# Fitting an antibody to a patchwork of charges

How does a binder grip a surface where acids and bases sit side by side? A charge that attracts one neighbor can repel the next, and any polar group buried at the interface needs a partner to replace the water it loses. That is the problem at this site, formed mostly by helices and loops, on the alpha subunit of a 2-oxoacid:acceptor oxidoreductase from Bacteroidota.

Target: MYGDKDDAELLIVGFGSTFGHLYSAMEELRAKGRKAAIAQFKYINPLPANTSEVLKRYPKVVVAEQNMGQLATYLRSKVDGFVPEQFNQVKGQPFVVSELVEAFGRMFTD

Starting antibody Fv: VH: QVQLQQSDAELVKPGASVKISCKASGYTFTNAQIHWVKQKPEQGLEWIGYIDLKSGNTKYNEKFKGKATLTADKSSSTAYMQLNSLTSEDSAVYFCKMRPRSYWGQGTTLTVSS VL: DIVMTQSQKFMSTSLGNRVSVTCKASQNVYSFFAWFQQKPGQSPKTLIYSTDRRHSGVPDRFTGSGSGTDFTLTINNVQSEDLAEYFCQQNYDFPATFGGGTKLEIK

Predicted complex (target, then binder):
Amino acid sequence: MYGDKDDAELLIVGFGSTFGHLYSAMEELRAKGRKAAIAQFKYINPLPANTSEVLKRYPKVVVAEQNMGQLATYLRSKVDGFVPEQFNQVKGQPFVVSELVEAFGRMFTD
Amino acid sequence: QVQLQQSDAELVKPGASVKISCKASGYTFTNAQIHWVKQKPEQGLEWIGYIDLKSGNTKYNEKFKGKATLTADKSSSTAYMQLNSLTSEDSAVYFCKMRPRSYWGQGTTLTVSS
Amino acid sequence: DIVMTQSQKFMSTSLGNRVSVTCKASQNVYSFFAWFQQKPGQSPKTLIYSTDRRHSGVPDRFTGSGSGTDFTLTINNVQSEDLAEYFCQQNYDFPATFGGGTKLEIK
């Protein structure tokens, strides 16, 4: 867990190698006065014991992945009542930080 | 329902200081910020800064550093803006605005007159 | 500072018409953009946030559009209660800045 862990308006959820770009987007949003946090999974089977608590702590959660939503689907199957926002990129390319900032920025209620 | 209640209008002399209050109620989120906005007739709106009600952390528009001081009383959910060394240029309506969810106070009119 | 420009200070229309208020940012503000309505003697009220999302209780005849630097507020089926001043704002970078306003009048 990184960023505004206690009072984030938006939690960004990722898995594996996406961390660098997601972290850069979170830090840009924080530099512009937004409260954001990131939870990056290293392992998802089994999920950490506190996963449900963490995912339900924040007003809005986005699951960001480079596929059609496999992680979001898995988490919804394991965490009751969890319906996140999704950012899915199926382009065979790394995330672009400016595109993440644009997408995640729309999730704040300014 | 979230409500922001500001203190009453003020009439003050040049050189004085004034402290305007903004009491927030009816909200449930823990990360509330109170933003302050100045509006002069025919000159539009200017953002002054914000204060985080929980932490007390502030951010200021450079234009208002030294003019405005933002404080908060966490126990009463009340934000304050003190304006120092008042001149006629400080005569305006001052609004507080909550973030997130963009709720506005009713405004406080400040008149600086000799 | 990011300059927000509303090129029209006044607009006039008739009840039931469609009007569009425009706002241009001096640089990319992504979607960190809002529209406010202010009636005489009242505080501003938030109409649109995040470029195109209506605030709670705002009628669906108000729509926001645009991206990056060019933004539009569209009011369909103008009602008498829509007589107000409309301000744009960017909240991407500090300091947050507002457009100069557009006063909508009914003929």

All structures and binding effects here are computer predictions, not laboratory measurements. Numbering runs sequentially along each chain. Antibody residues are labelled heavy or light, and unlabelled residues belong to the target. Each variant is compared with the parent, the best design so far.

## 1. Heavy D52S + light T51S + light D93E

What follows from removing one acid, lengthening another and trimming a threonine?

Result: The modelled interface deteriorates. Heavy S52 gives up the salt bridge to K35, and light E93 only grazes K32, which the shorter aspartate paired with. Light 51 stays marginal to R106. The lost lysine pairings probably outweigh relief from repulsion between heavy D52 and D7.

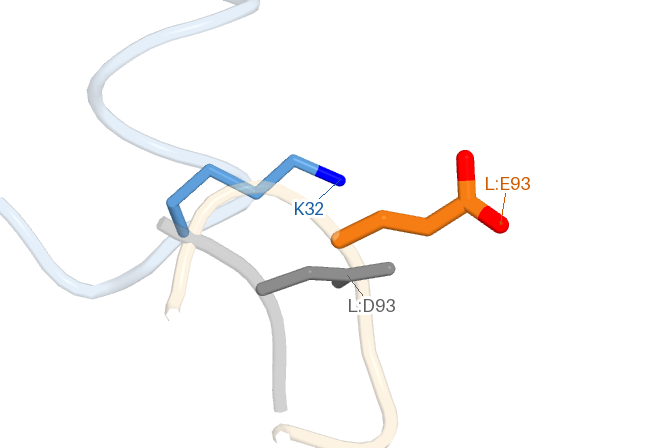
Light D93E beside K32, with the old side chain gray, the new one orange and target residues blue. In every panel, a dashed line is a polar contact in that particular model; the text follows the consensus of the predictions, so the two can differ.

## 2. Heavy R99F + light Y30D + light S31G

How does the design respond when an aromatic ring arrives in CDR-H3 and another leaves CDR-L1?

Result: Computed binding drops sharply, and no reliable bound arrangement emerges. In the parent, heavy R99 pairs with E9 and D110, while light Y30 and S31 lie along the helix bearing E102. Phenylalanine cannot form salt bridges, and aspartate might repel E102, but the effects cannot be separated.

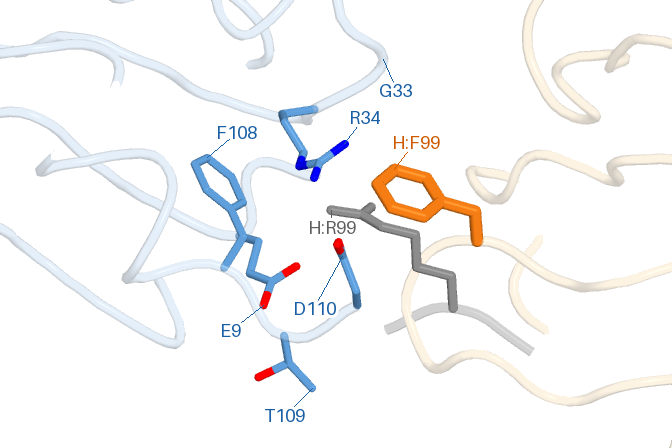
Heavy R99F with E9, R34 and D110.

## 3. Heavy T30S + heavy Q33H + light R53Y + light F94V

What happens when rings are added at two positions and side chains shrink at two others?

Result: This is a poorer predicted binder. Heavy H33 gains contact with G33 and K35, and light Y53 hydrogen-bonds to R106 without arginine's charge repulsion. However, heavy S30 loses a faint contact, and light V94 no longer covers K32 and G33 as phenylalanine did, a plausible cost.

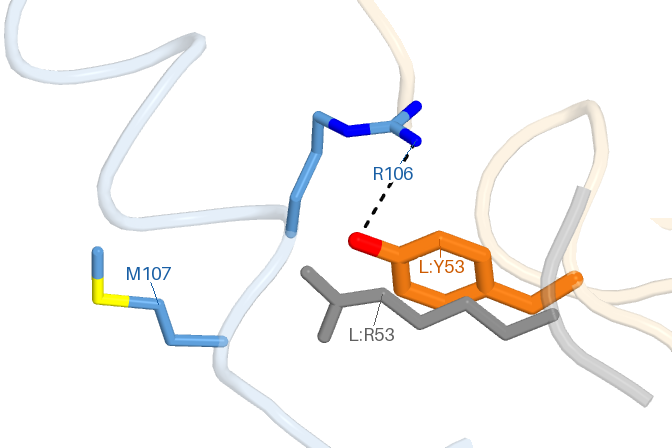
Light R53Y near R106 and M107.

## 4. Heavy R101K + heavy S102G + light S31A + light T51I

What comes of swapping one base for another and removing three hydroxyls?

Result: The modelled interface improves. Heavy K101 and G102 now bond backbone to backbone with D110, perhaps helped by glycine's flexibility. Heavy K97 takes over the D110 salt bridge from heavy R99. Light A31 preserves serine's contacts with E102 and R106, and light I51 stays peripheral. All four edits pass into the new parent.

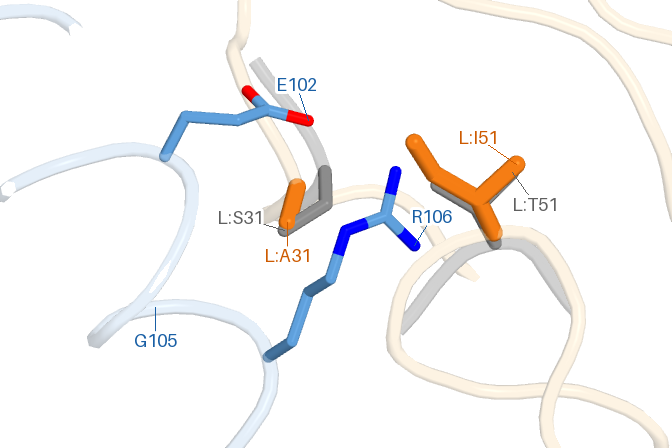
Light S31A + light T51I near E102, G105 and R106.

## 5. Heavy P100H + light F32Q + light Y92D

How do polar replacements for a proline and two aromatics fare?

Result: Computed binding falls steeply, leaving no dependable model of the complex. In the parent, light F32 rests against L29, R34 and G105, and light Y92 hydrogen-bonds to E28 while lying against K32. Losing both rings may strip away important packing, and replacing heavy P100 may reshape CDR-H3.

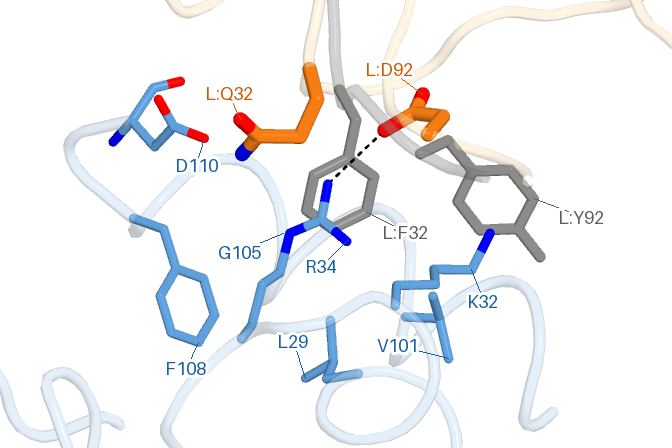
Light F32Q + light Y92D among L29, K32, R34 and G105.

## 6. Heavy R99M

What changes when a long, uncharged side chain replaces arginine?

Result: The variant is a poorer predicted binder. Methionine still nestles against R34 and D110 but loses the E9 salt bridge and the hydrogen bond to the T109 backbone. Neighboring bonds to D110 also disappear. This lone edit suggests that arginine's charged tip matters as well as its length.

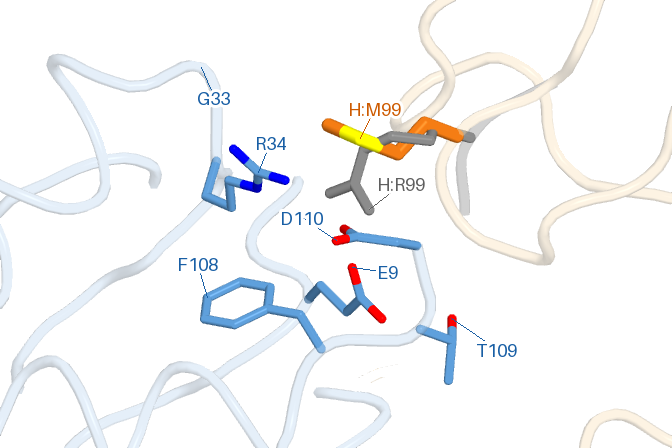
Heavy R99M with E9, R34, T109 and D110.

## 7. Heavy N31S + heavy S55N + light R53K

Do three conservative exchanges make a difference?

Result: Computed binding goes up. Heavy S31 and light K53 still touch D7 and R106 respectively, though each loses a hydrogen bond to that residue's backbone. Heavy N55 just reaches K35. These contacts do not explain the gain, and the three edits carry forward together.

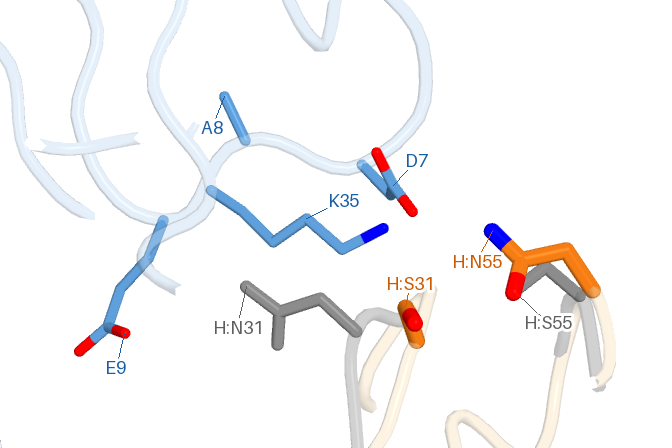
Heavy N31S + heavy S55N near D7 and K35.

## 8. Light Y49H + light S50W + light K53A

What does redistributing bulk around CDR-L2 do?

Result: The modelled interface deteriorates badly. Light W50 adds contact with G105, but light H49 largely loses tyrosine's packing against T109 and D110, and light A53 leaves R106. The salt bridges from heavy R99 to E9 and heavy K97 to D110 vanish, although heavy R99 picks up D110. The reshaped light chain may be displacing CDR-H3.

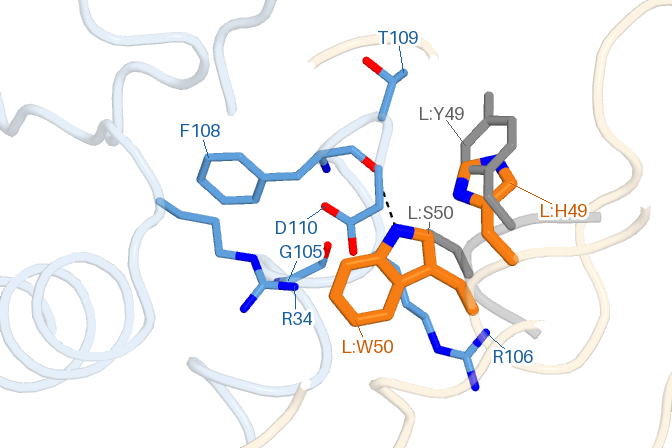
Light S50W + light Y49H near G105, R106, T109 and D110.

## 9. Light A96N

What is the effect of an amide in place of this CDR-L3 methyl group?

Result: The variant is a better predicted binder and becomes the parent. Neither alanine nor asparagine makes steady contact with the target, but heavy R99 gains packing against R34. The benefit may be indirect, through the positioning of neighboring loops.

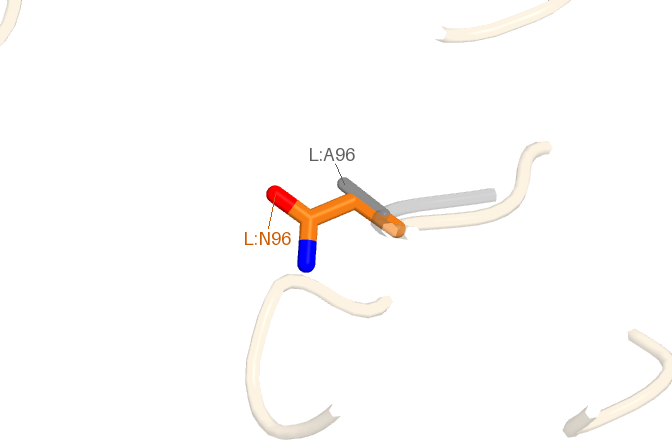
Light A96N, with no target residue close enough to be drawn.

## 10. Heavy S31N + heavy G102S + light A31S + light K53R

What if four positions return to their starting residues?

Result: Computed binding goes down a long way. Heavy N31, light S31 and light R53 all add hydrogen bonds to the target backbone. Yet heavy S102 loses glycine's backbone bond to D110, bonds from heavy K101 to T109 and light T46 to D110 disappear, and light R53 brings its charge near R106. The grip on T109 and D110 may matter more than the additions.

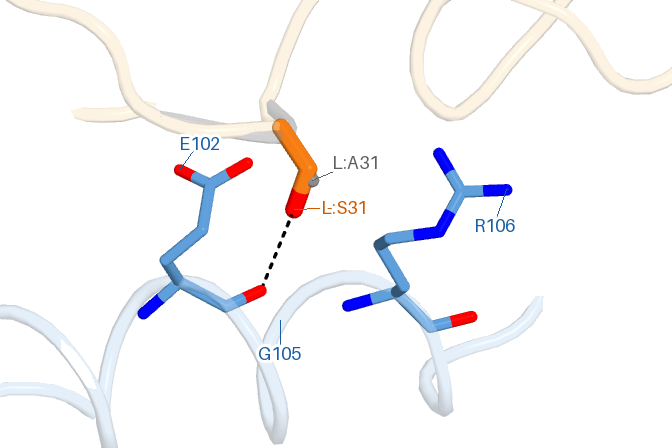
Light A31S near E102, G105 and R106.

## 11. Heavy N55S + heavy G102S + light A31S

And if three starting serines are restored?

Result: The modelled interface deteriorates. Heavy S55 loses touch with K35, while light S31 adds bonds to the E102 and R106 backbones. Heavy S102 hydrogen-bonds to D110, but not backbone to backbone as glycine did. Variants 4 and 10 also favor heavy G102 with light A31, though none separates the pair.

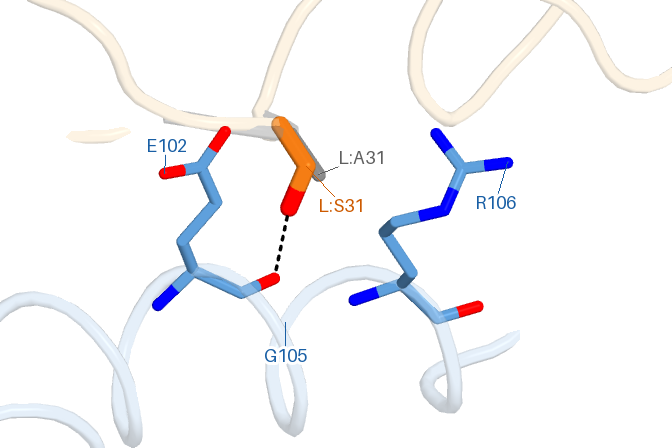
Light A31S alongside E102, G105 and R106.

## 12. Heavy R99Q

How does a neutral hydrogen-bonding side chain compare with arginine?

Result: It makes a much poorer predicted binder. Glutamine loses E9 and the T109 backbone and only brushes R34 and D110. Light T46 also lets go of D110. Taken with methionine, this suggests the position needs both reach and positive charge, despite the nearby R34.

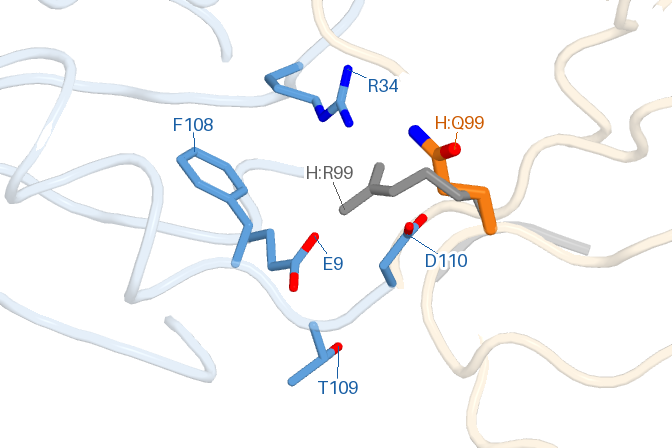
Heavy R99Q with E9, R34, T109 and D110.

## 13. Heavy S31R + light I51E + light D52E + light N91D

What comes of adding three charges and lengthening an existing acid?

Result: Computed binding goes down heavily. Heavy R31 bonds to the D6 backbone, and light E51 takes over the R106 salt bridge from light 52. Light D91 pairs with R34 but loses asparagine's hydrogen bond to D110, which heavy K97 and R99 also release. An acid at light 91 may suit R34 while repelling D110.

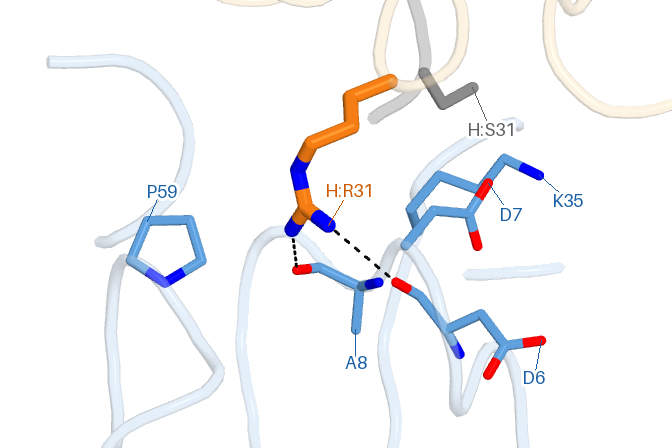
Heavy S31R near D6, D7 and K35.

## 14. Light S50D

What does a single acid do between R106 and D110?

Result: The modelled interface deteriorates. Serine's hydrogen bond to the F108 backbone gives way to one with the D110 backbone, putting two negative charges close together. Heavy R99 replaces heavy K97 as the salt-bridge partner of D110 and loses its bond to T109. Repulsion probably unsettles this network.

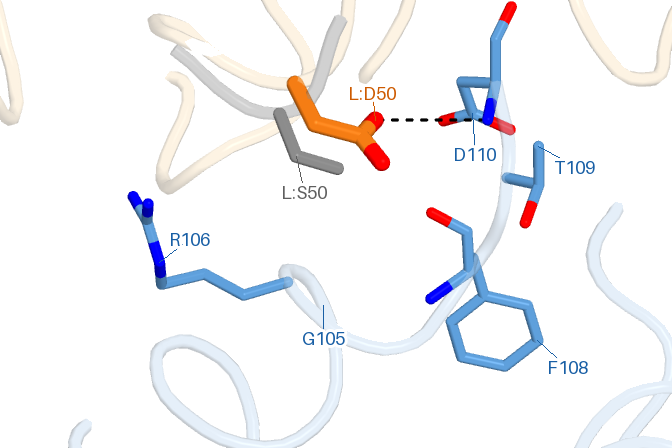
Light S50D near R106, F108 and D110.

## 15. Light N91Q

Does lengthening this amide by one carbon matter?

Result: Computed binding is essentially unchanged, and the parent stays. Glutamine keeps the backbone bond to R34 and the hydrogen bond to D110. Only asparagine's side-chain bond to R34 is lost, so that bond appears dispensable.

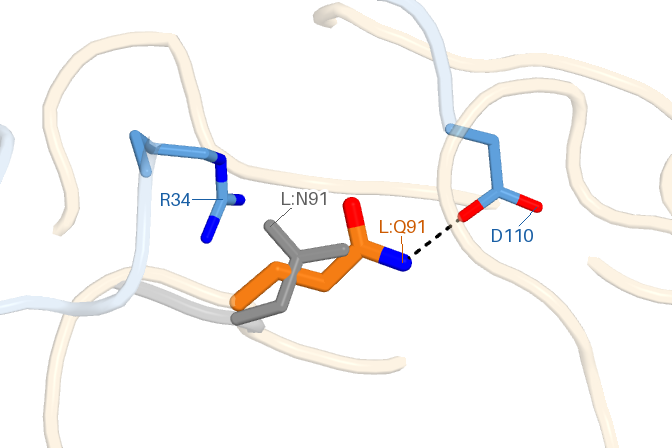
Light N91Q with R34 and D110.

## 16. Heavy S31G + light F32S + light N91Q

How does the same glutamine fare alongside two smaller residues?

Result: This is a far poorer predicted binder. Light S32 abandons phenylalanine's contacts with L29 and G105 and scarcely reaches R34. Heavy G31 loosens from D7, light Q91 loses R34, and heavy R99 loses E9. Since glutamine alone is tolerated, the missing ring is a likely cause, though heavy G31 may contribute.

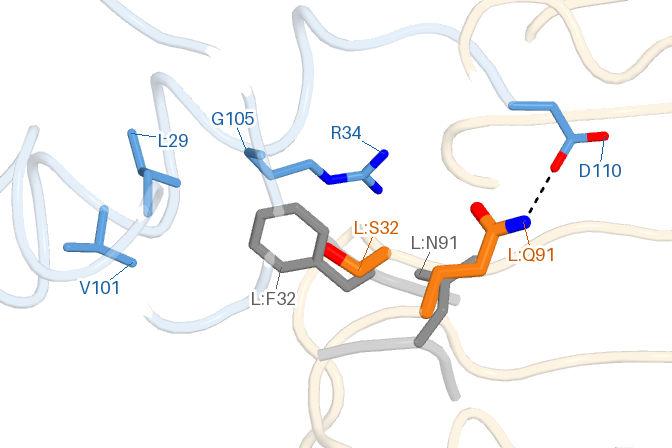
Light F32S + light N91Q among L29, R34, G105 and D110.

## 17. Heavy Q33L + heavy N55W + light A31D

What happens with two hydrophobic replacements and a new acid?

Result: Computed binding declines severely, with no trustworthy placement on the target. In the parent, heavy Q33 hydrogen-bonds to the G33 backbone, heavy N55 skims K35, and light A31 sits against R106. Leucine cannot make that bond, tryptophan may crowd the edge, and aspartate may repel E102, but these remain guesses.

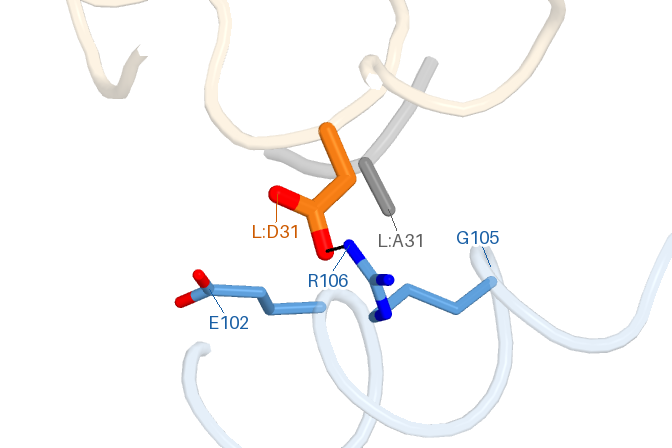
Light A31D near E102, G105 and R106.

## What this target wants

The best design is variant 9, a far better predicted binder than the start, with a confidently modelled interface. It carries heavy N31S + S55N + R101K + S102G and light S31A + T51I + R53K + A96N.

Final antibody Fv: VH: QVQLQQSDAELVKPGASVKISCKASGYTFTSAQIHWVKQKPEQGLEWIGYIDLKNGNTKYNEKFKGKATLTADKSSSTAYMQLNSLTSEDSAVYFCKMRPKGYWGQGTTLTVSS VL: DIVMTQSQKFMSTSLGNRVSVTCKASQNVYAFFAWFQQKPGQSPKTLIYSIDKRHSGVPDRFTGSGSGTDFTLTINNVQSEDLAEYFCQQNYDFPNTFGGGTKLEIK

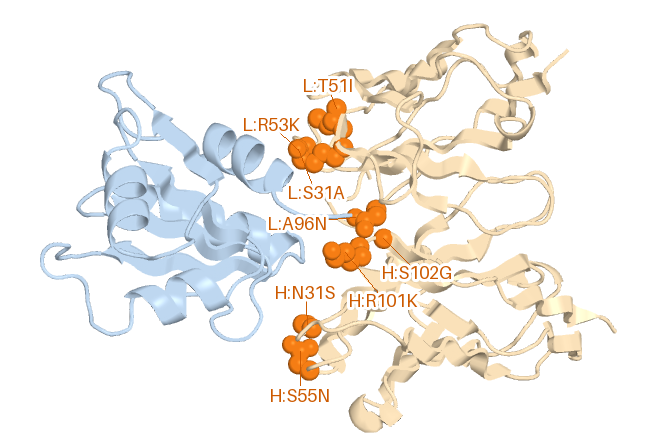
The whole final complex, with the target pale blue, the binder pale orange and side chains that differ from the start as orange spheres.

The predictions favor a firm hold on the F108–D110 loop and neighboring E9. Single edits support arginine at heavy 99, uncharged serine over aspartate at light 50, either amide at light 91, and asparagine at light 96. Heavy K97, K101 and G102, with light T46, complete the network around D110.

Grouped edits suggest, less firmly, keeping aromatics at light 30, 32, 49, 92 and 94 for packing, and alanine at light 31. They also favor aspartates at heavy 52, light 52 and light 93, facing K35, R106 and K32 respectively.

The changes to avoid are neutralizing heavy 99, placing acids beside D110 and shrinking the aromatic contacts. In these models, a new hydrogen bond or salt bridge is seldom worth disturbing the network around D110.